Student: The target is xanthine phosphoribosyltransferase from a Bacillota bacterium.

Target sequence: MEILKKAILEKGIVVDEHTLKVDSFLNHQIDTALISSMARELVRRFSGYPANRILTIESSGIPLAFMMGYFLRIPVVFAKKTKPSTLSGQTYSAESYSFTRKKHYSMIVSQEFLPPGEDVLIADDFLAGGGAVTALMDLIRQAGSRVTGVAIAVEKGFQGGGDMLRHSGIPLESLAVISSLNNGIIQFRD

Starting binder: GKEELKKEIEDAIEIAKFLIRMIIKHLKEAKGDEEAALIAKLRFKQLVIHLKKKIPELAKKIAQ

Co-folded model of the target and the binder:
């Protein structure tokens, strides 16, 4: 998606060979026009696939998932990283690992909001190694529902998660695929 | 130096241990559950990617 690639080139900050900051338009300050356009494009790419619900994880993926749900007229659910004191009833739980925090964490969702027999679309802002997506797929499996596919704004192609999902036959749409962040230079995959 | 390298090795081991534990968990669940088998396969692929990156990096630093 050319508009997203342009925003990344103009406003993205390469921190190191593994890390791109998009705080000014995606992850902290939200460019609502850009998010709306990104969500519309992802919805268009999945128009041939059934979707009853969108599943994401808190926090930065929620704006994209919200706008996709708005266009599809379906609910959006986000998994939480800790069980809040206000959460009642039965939950599904799946584990993931945080490289930043150097520890595993749980993704938690109320069973009430992830019912069985549905087609669930996964949405997130970044795809790196695929650990978070795999955990979200595990939540959908526990619920007895099906994964429609995975909708991603920015894929770090050099971290292997996108290729892993494609080679496993899981539908994946990434609006921007970064092939390299070496030497402060952002390179996209065609 | 040596302390930084030790920490990098420990971090790489911790990630691998997590992925192995997840593979074993989902393989146990995979009897009659094709989706659990898929998740185990995805975790295994994640482990392979992790090791293919980290082993050469750490081997170079150990040889220095």
């Amino acid at each position: 998606m050319e508009i997203l690639k342009k925003a990344i080139l103009e406003k993205g900050i390469v921190v190191d060979e593994h890390t791109l900051k998009v705080d000014s338009f995606l992850n902290h300050q939200i460019d609502t026009a850009l998010i709306s356009s990104m969500a519309r494009e992802l919805v268009r790419r999945f128009s041939g696939y059934p979707a009853n619900r969108i599943l994401t994880i808190e926090s930065s993926g929620i704006p994209l998932a919200f706008m996709m749900g708005y266009f599809l007229r379906i609910p959006v659910v986000f998994a939480k990283k800790t069980k809040p004191s206000t959460l009642s009833g039965q939950t599904y739980s799946a584990e993931s690992y945080s490289f930043t925090r150097k520890k595993h964490y749980s993704m938690i969702v109320s069973q009430e909001f992830l019912p069985p027999g549905e087609d669930v679309l996964i949405a997130d802002d970044f795809l790196a190694g695929g650990g978070a997506v795999t955990a979200l797929m595990d939540l959908i499996r526990q619920a007895g529902s099906r994964v429609t596919g995975v909708a991603i704004a920015v894929e770090k192609g050099f971290q292997g998660g996108g290729d892993m999902l494609r080679h496993s036959g899981i539908p994946l749409e990434s609006l921007a695929v970064i092939s390299s962040l070496n030497n402060g230079i952002i390179q996209f995959r065609d | 130096g040596k302390e930084e390298l030790k920490k990098e090795i420990e971090d790489a081991i911790e990630i691998a241990k997590f992925l192995i534990r997840m593979i074993i968990k989902h393989l146990k669940e995979a009897k009659g559950d094709e989706e659990a088998a898929l998740i185990a396969k995805l975790r295994f692929k994640q482990l392979v990617i992790h090791l293919k990156k980290k082993i050469p990096e750490l081997a170079k630093k150990i040889a220095q």

Tutor: Every structure and binding effect discussed here is predicted rather than measured.

Student: Round 1 is R43H, in the binder's second helix. What does it do?

Tutor: R43 hydrogen-bonds to the backbone of target E95 and rests against target T134. The substitution is computed to be favorable and becomes the baseline. H43 keeps only the T134 contact, and binder K53 loses its hydrogen bond to target H18. These losses don't explain the gain, though a compact ring may fit better than a long, charged chain.

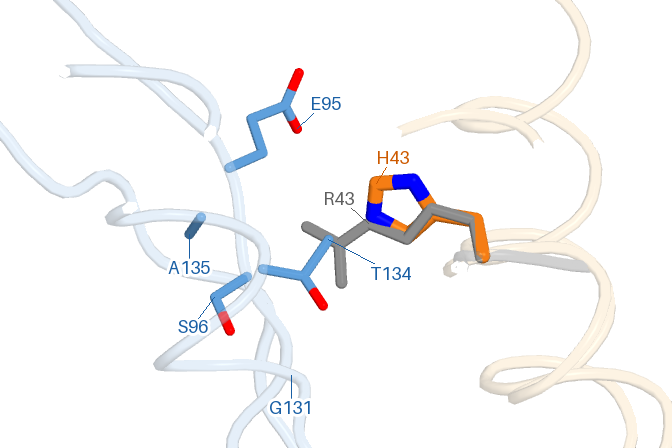
R43H near target E95 and T134, with the old side chain gray, the new one orange and target residues blue. Dashes in these pictures mark polar contacts in a single prediction; the discussion ignores those that don't recur across predictions.

Student: What about K53E, further along that helix, in round 2?

Tutor: K53 now only grazes target H18. The prediction is essentially unchanged, so lysine stays. Glutamate grazes H18 too, probably too lightly for charge to matter.

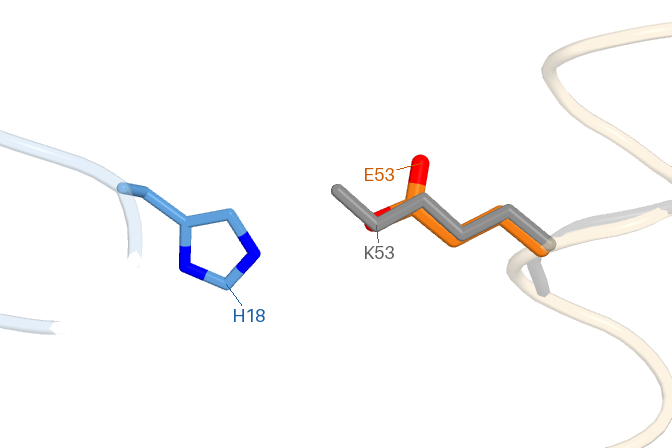
K53E beside target H18.

Student: And K45E with K53T in round 3?

Tutor: K45 lies against target M164 and hydrogen-bonds to S168, while K53 skims H18. The pair is computed to be neutral and is not kept. E45 retains M164 without the hydrogen bond, and T53 has no lasting contact, suggesting that neither lysine is essential.

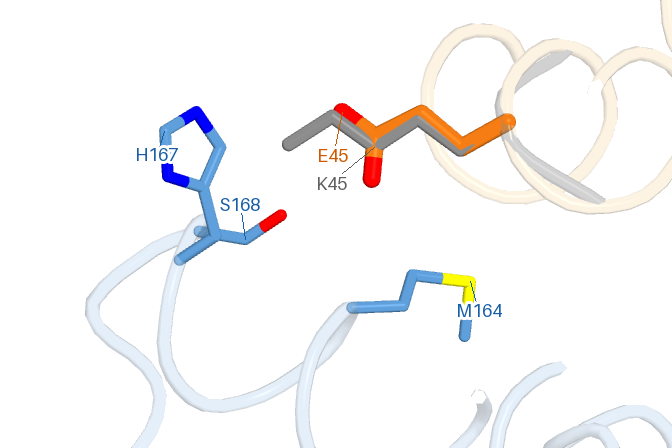
K45E near target M164, H167 and S168.

Student: Round 4 brings F18E, in the first helix.

Tutor: F18 nestles against the target's strand residues E95, S96, Y97 and H104. The variant comes out far behind in the prediction, with no reliable placement on the target. Losing a broad aromatic surface and putting a negative charge near E95 probably both hurt.

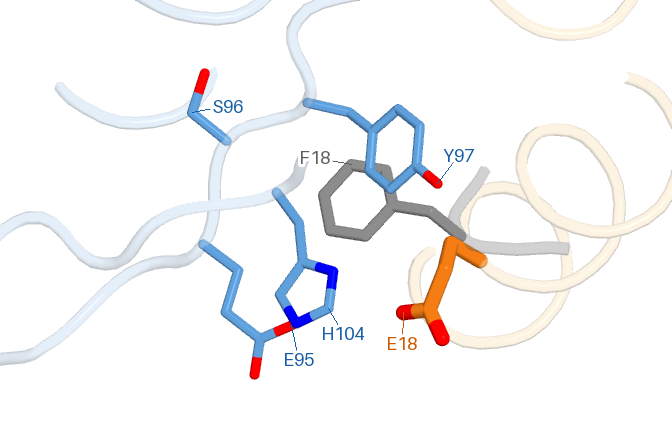
F18E with target E95, S96, Y97 and H104.

Student: How do M22D and K45Q fare in round 5?

Tutor: M22, in the first helix, leans on target E95, and K45 meets M164 and S168. Together they are computed to be strongly unfavorable. Q45 preserves both contacts, but D22 loses its hold, and binder R21 loses its salt bridge to E95. I suspect the short, acidic aspartate beside an acidic target residue, though the pairing prevents certainty.

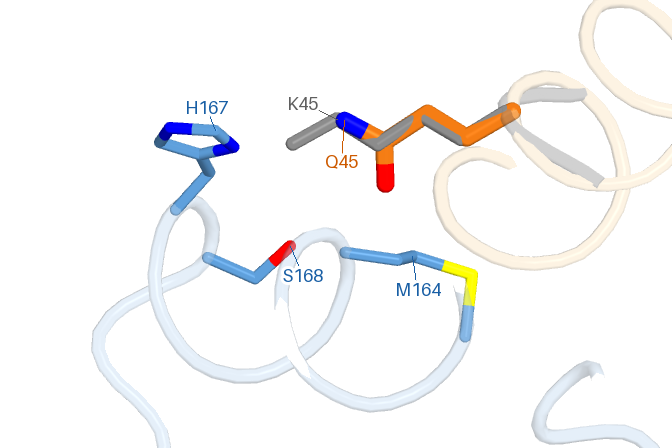
K45Q near target M164, H167 and S168.

Student: Round 6 combines M22A and A36V.

Tutor: M22 contacts target E95, while A36, early in the second helix, sits against target R141. This design comes out well behind in the prediction. A22 makes no stable contact, and R21's bridge disappears again. V36 still touches R141, but the binder's loop residue D33 loses its salt bridge there. Either substitution could be responsible.

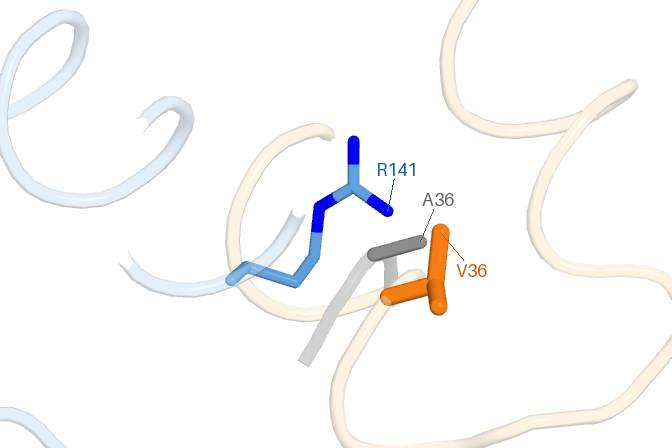
A36V beside target R141.

Student: What happens with H26K in round 7?

Tutor: H26, in the first helix, packs against target D138 and hydrogen-bonds to it. Lysine is computed to be unfavorable. It forms a salt bridge with D138 but brings positive charge close to target R141. A mostly neutral histidine probably suits this mixed-charge patch better.

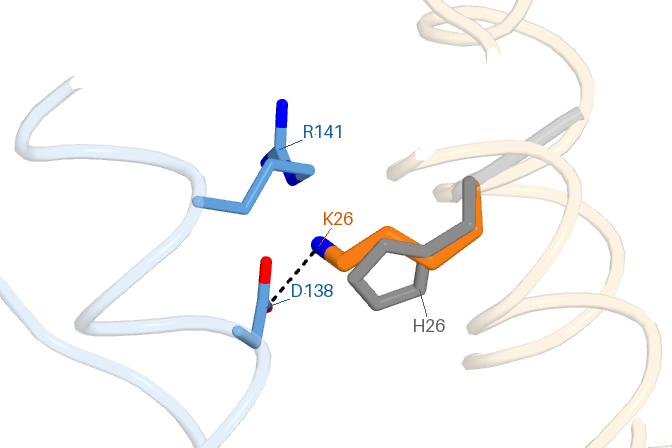
H26K with target D138 and R141.

Student: Round 8 takes A36V alone.

Tutor: Replacing the alanine that rests on target R141 comes out far behind in the prediction. Valine keeps that contact, but binder D33 and E35 lose theirs with R141, including D33's salt bridge. The branched side chain likely crowds the arginine. It could account for round 6 by itself, leaving M22A's effect unresolved.

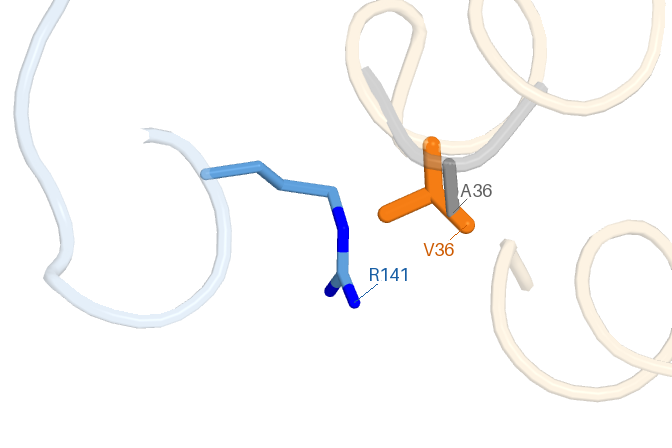
A36V and target R141.

Student: And E29Q, late in the first helix, in round 9?

Tutor: E29 forms a salt bridge with target R141. The result is level in the prediction, so the baseline stands. Glutamine hydrogen-bonds to R141 instead, suggesting that this charge is dispensable.

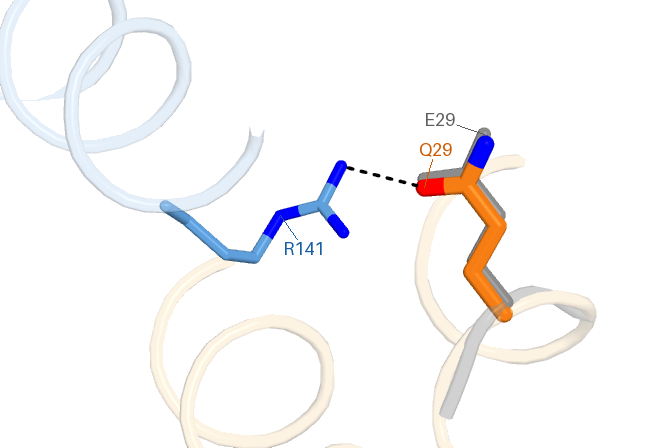
E29Q beside target R141.

Student: Round 10 pairs A36Q with K45N.

Tutor: A36 adjoins target R141, and K45 reaches M164 and S168. The combination is computed to be heavily unfavorable, and no dependable binding arrangement emerges. Crowding at position 36 would fit the valine result, but asparagine, a poor helix former, may contribute.

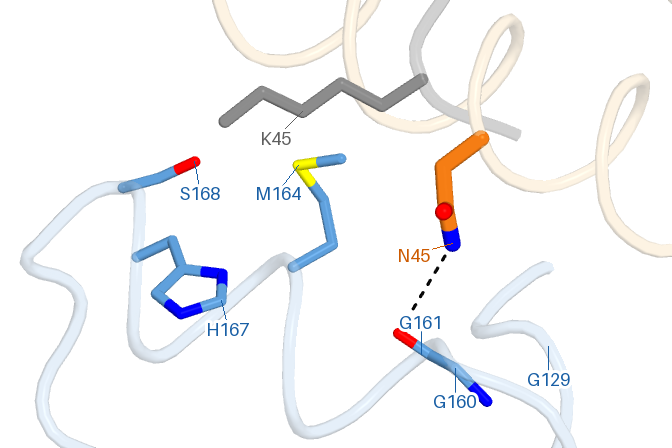
K45N near target M164, H167 and S168.

Student: What does E29L do in round 11?

Tutor: It replaces the glutamate bridging to target R141. Leucine comes out ahead in the prediction and joins H43 in the baseline. It only brushes R141, so contacts don't explain the gain. Leucine may stabilize the binder's helix, while D33 can still supply a charge partner for the arginine.

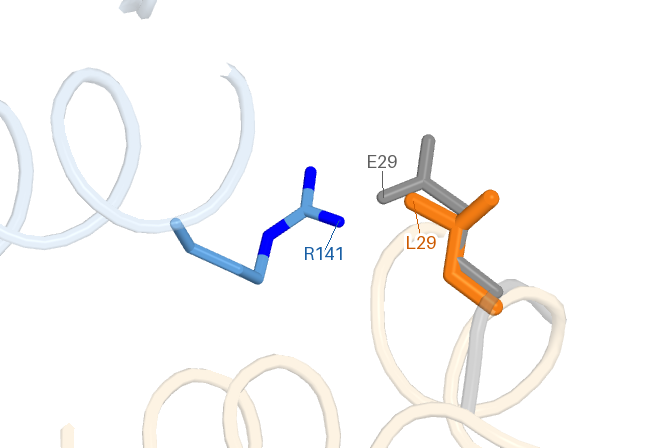
E29L beside target R141.

Student: Round 12 has F18Q and R21K.

Tutor: F18 covers the target's E95, S96, Y97 and H104, and R21 pairs with E95. The substitutions are computed to be very unfavorable, leaving the binder's position uncertain. Lysine keeps the positive charge, so losing the ring is the likelier cause, consistent with F18E, although R21K isn't tested separately.

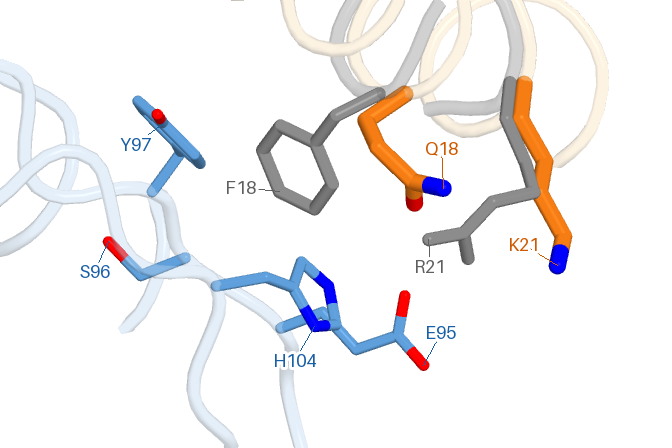
F18Q and R21K with target E95, S96, Y97 and H104.

Student: How about L29Y with L38N in round 13?

Tutor: L29 lightly touches target R141, and L38, in the second helix, skims target M137. The pair comes out behind in the prediction. Neither replacement holds a contact. Binder K25 gains a salt bridge to target E95, but binder E57 approaches the like-charged target E17. That repulsion, or losing helix-friendly leucines, might explain it.

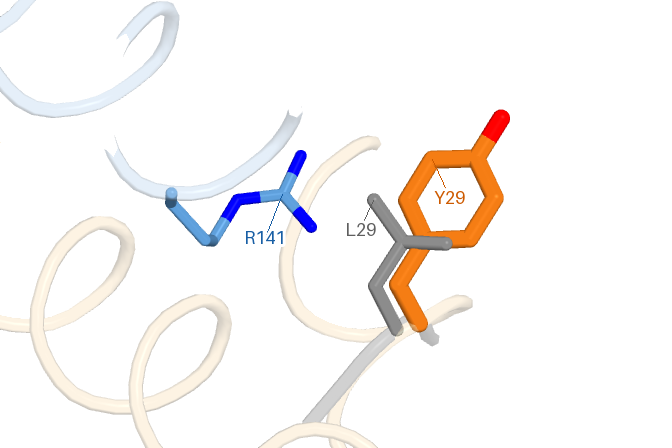
L29Y near target R141.

Student: Round 14 introduces E35W and Q46S, both in the second helix.

Tutor: E35 lies against target R141, while Q46 hydrogen-bonds to T134 and packs against M164. The outcome is computed to be sharply unfavorable. W35 spreads over target M137, R141 and V147, but binder A36 loses R141, and S46 scarcely reaches G129 and M164. Tryptophan may shift the helix, or serine may leave a gap. Added contacts alone don't guarantee improvement.

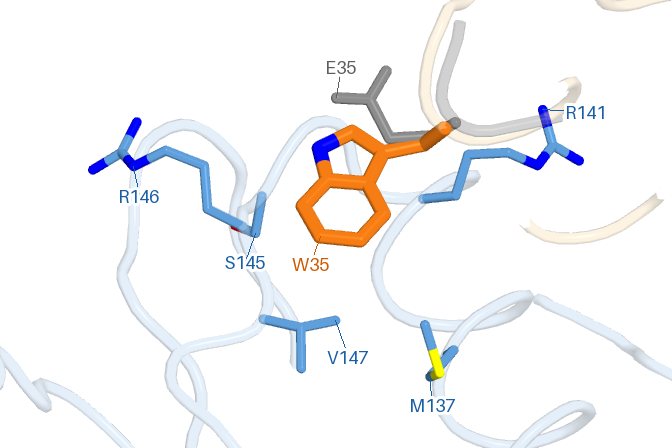
E35W near target M137, R141 and V147.

Student: And E35K with I49F in round 15?

Tutor: E35 rests on target R141, and I49, further down the same helix, on target G160. This pair comes out ahead in the prediction, and both enter the baseline. K35 keeps R141 and adds a hydrogen bond to the backbone of target S145. F49 covers Q159 as well as G160, and binder I39 shifts from R141 to M137. Lysine's reach and a flat ring over glycine are both plausible benefits, but their shares can't be separated.

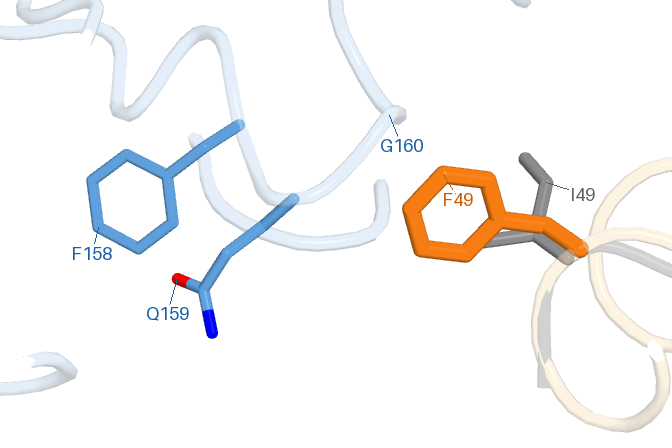
I49F with target F158, Q159 and G160.

Student: What about Q46M in round 16?

Tutor: Q46 hydrogen-bonds to target T134 and touches M164. Methionine is computed to make little difference, so glutamine stays. M46 lies against target G131, T134 and M164, and this packing perhaps offsets the missing hydrogen bond.

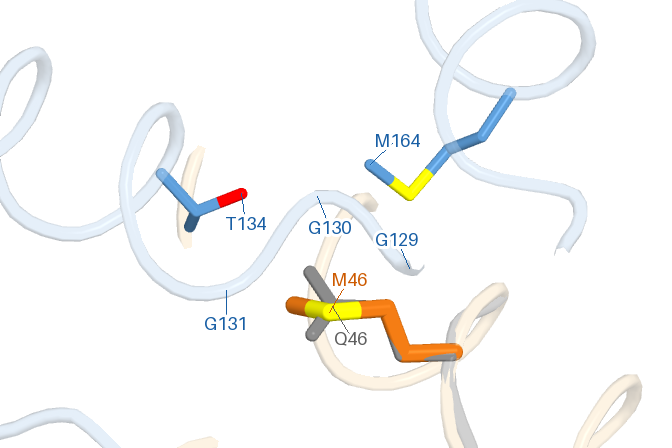
Q46M near target G131, T134 and M164.

Student: Round 17 is A36L.

Tutor: A36 still sits against target R141. Leucine is computed to be unfavorable. It touches R141, but binder D33 loses its salt bridge and K35 its bond to target S145. As with valine, extra bulk seems to disturb the neighbors.

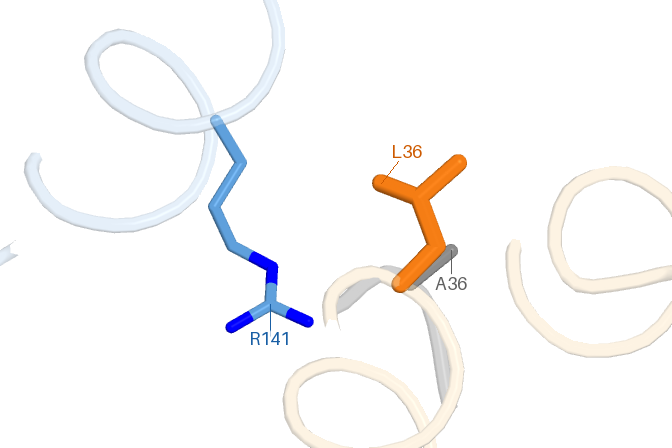
A36L beside target R141.

Student: And D11T, in the first helix, in round 18?

Tutor: D11 forms a salt bridge with target K102. The variant comes out about even in the prediction and is not adopted. Threonine packs against K102 instead, so the bridge appears optional.

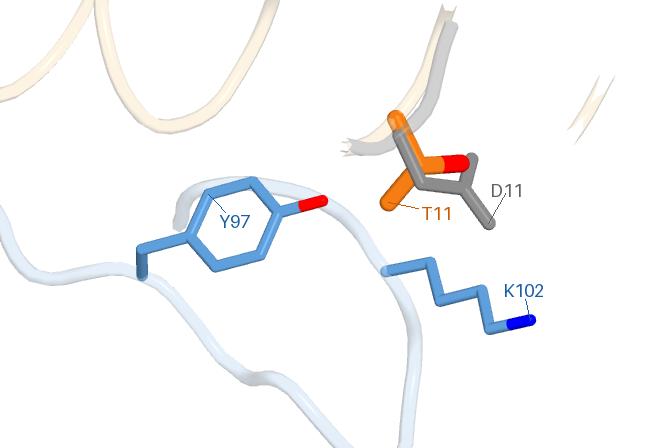
D11T near target Y97 and K102.

Student: Which design is best overall?

Tutor: The round 15 baseline, carrying R43H, E29L, E35K and I49F. It comes out far ahead of the start in the prediction, with a confidently modelled interface.

Final binder: GKEELKKEIEDAIEIAKFLIRMIIKHLKLAKGDEKAALIAKLHFKQLVFHLKKKIPELAKKIAQ

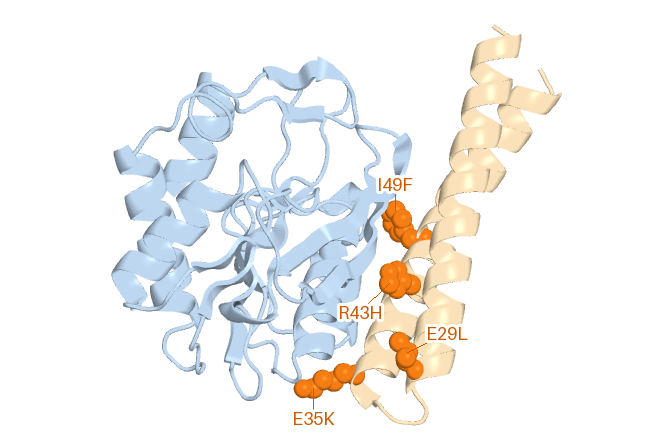
The whole final complex, with the target pale blue, the binder pale orange and side chains that differ from the start as orange spheres.

Student: So what does this target want from a binder?

Tutor: The predictions favor an aromatic ring at binder position 18 against the target's strand around Y97, and a small alanine at 36 beside target R141, leaving room for binder D33's salt bridge. They prefer histidine to lysine at 26, facing target D138, and to arginine at 43, facing T134. Leucine suits 29, and K35 and F49 are favored as a pair. Position 46 accepts glutamine or methionine against target T134 and M164.

Binder I15, I39 and L42 supply hydrophobic packing, though they go untested, and R21 and M22 hold target E95, though neither is changed alone. Positions 11 and 53, and probably 45, look more forgiving. The predictions argue against polar replacements at 18, added bulk at 36 and positive charge at 26.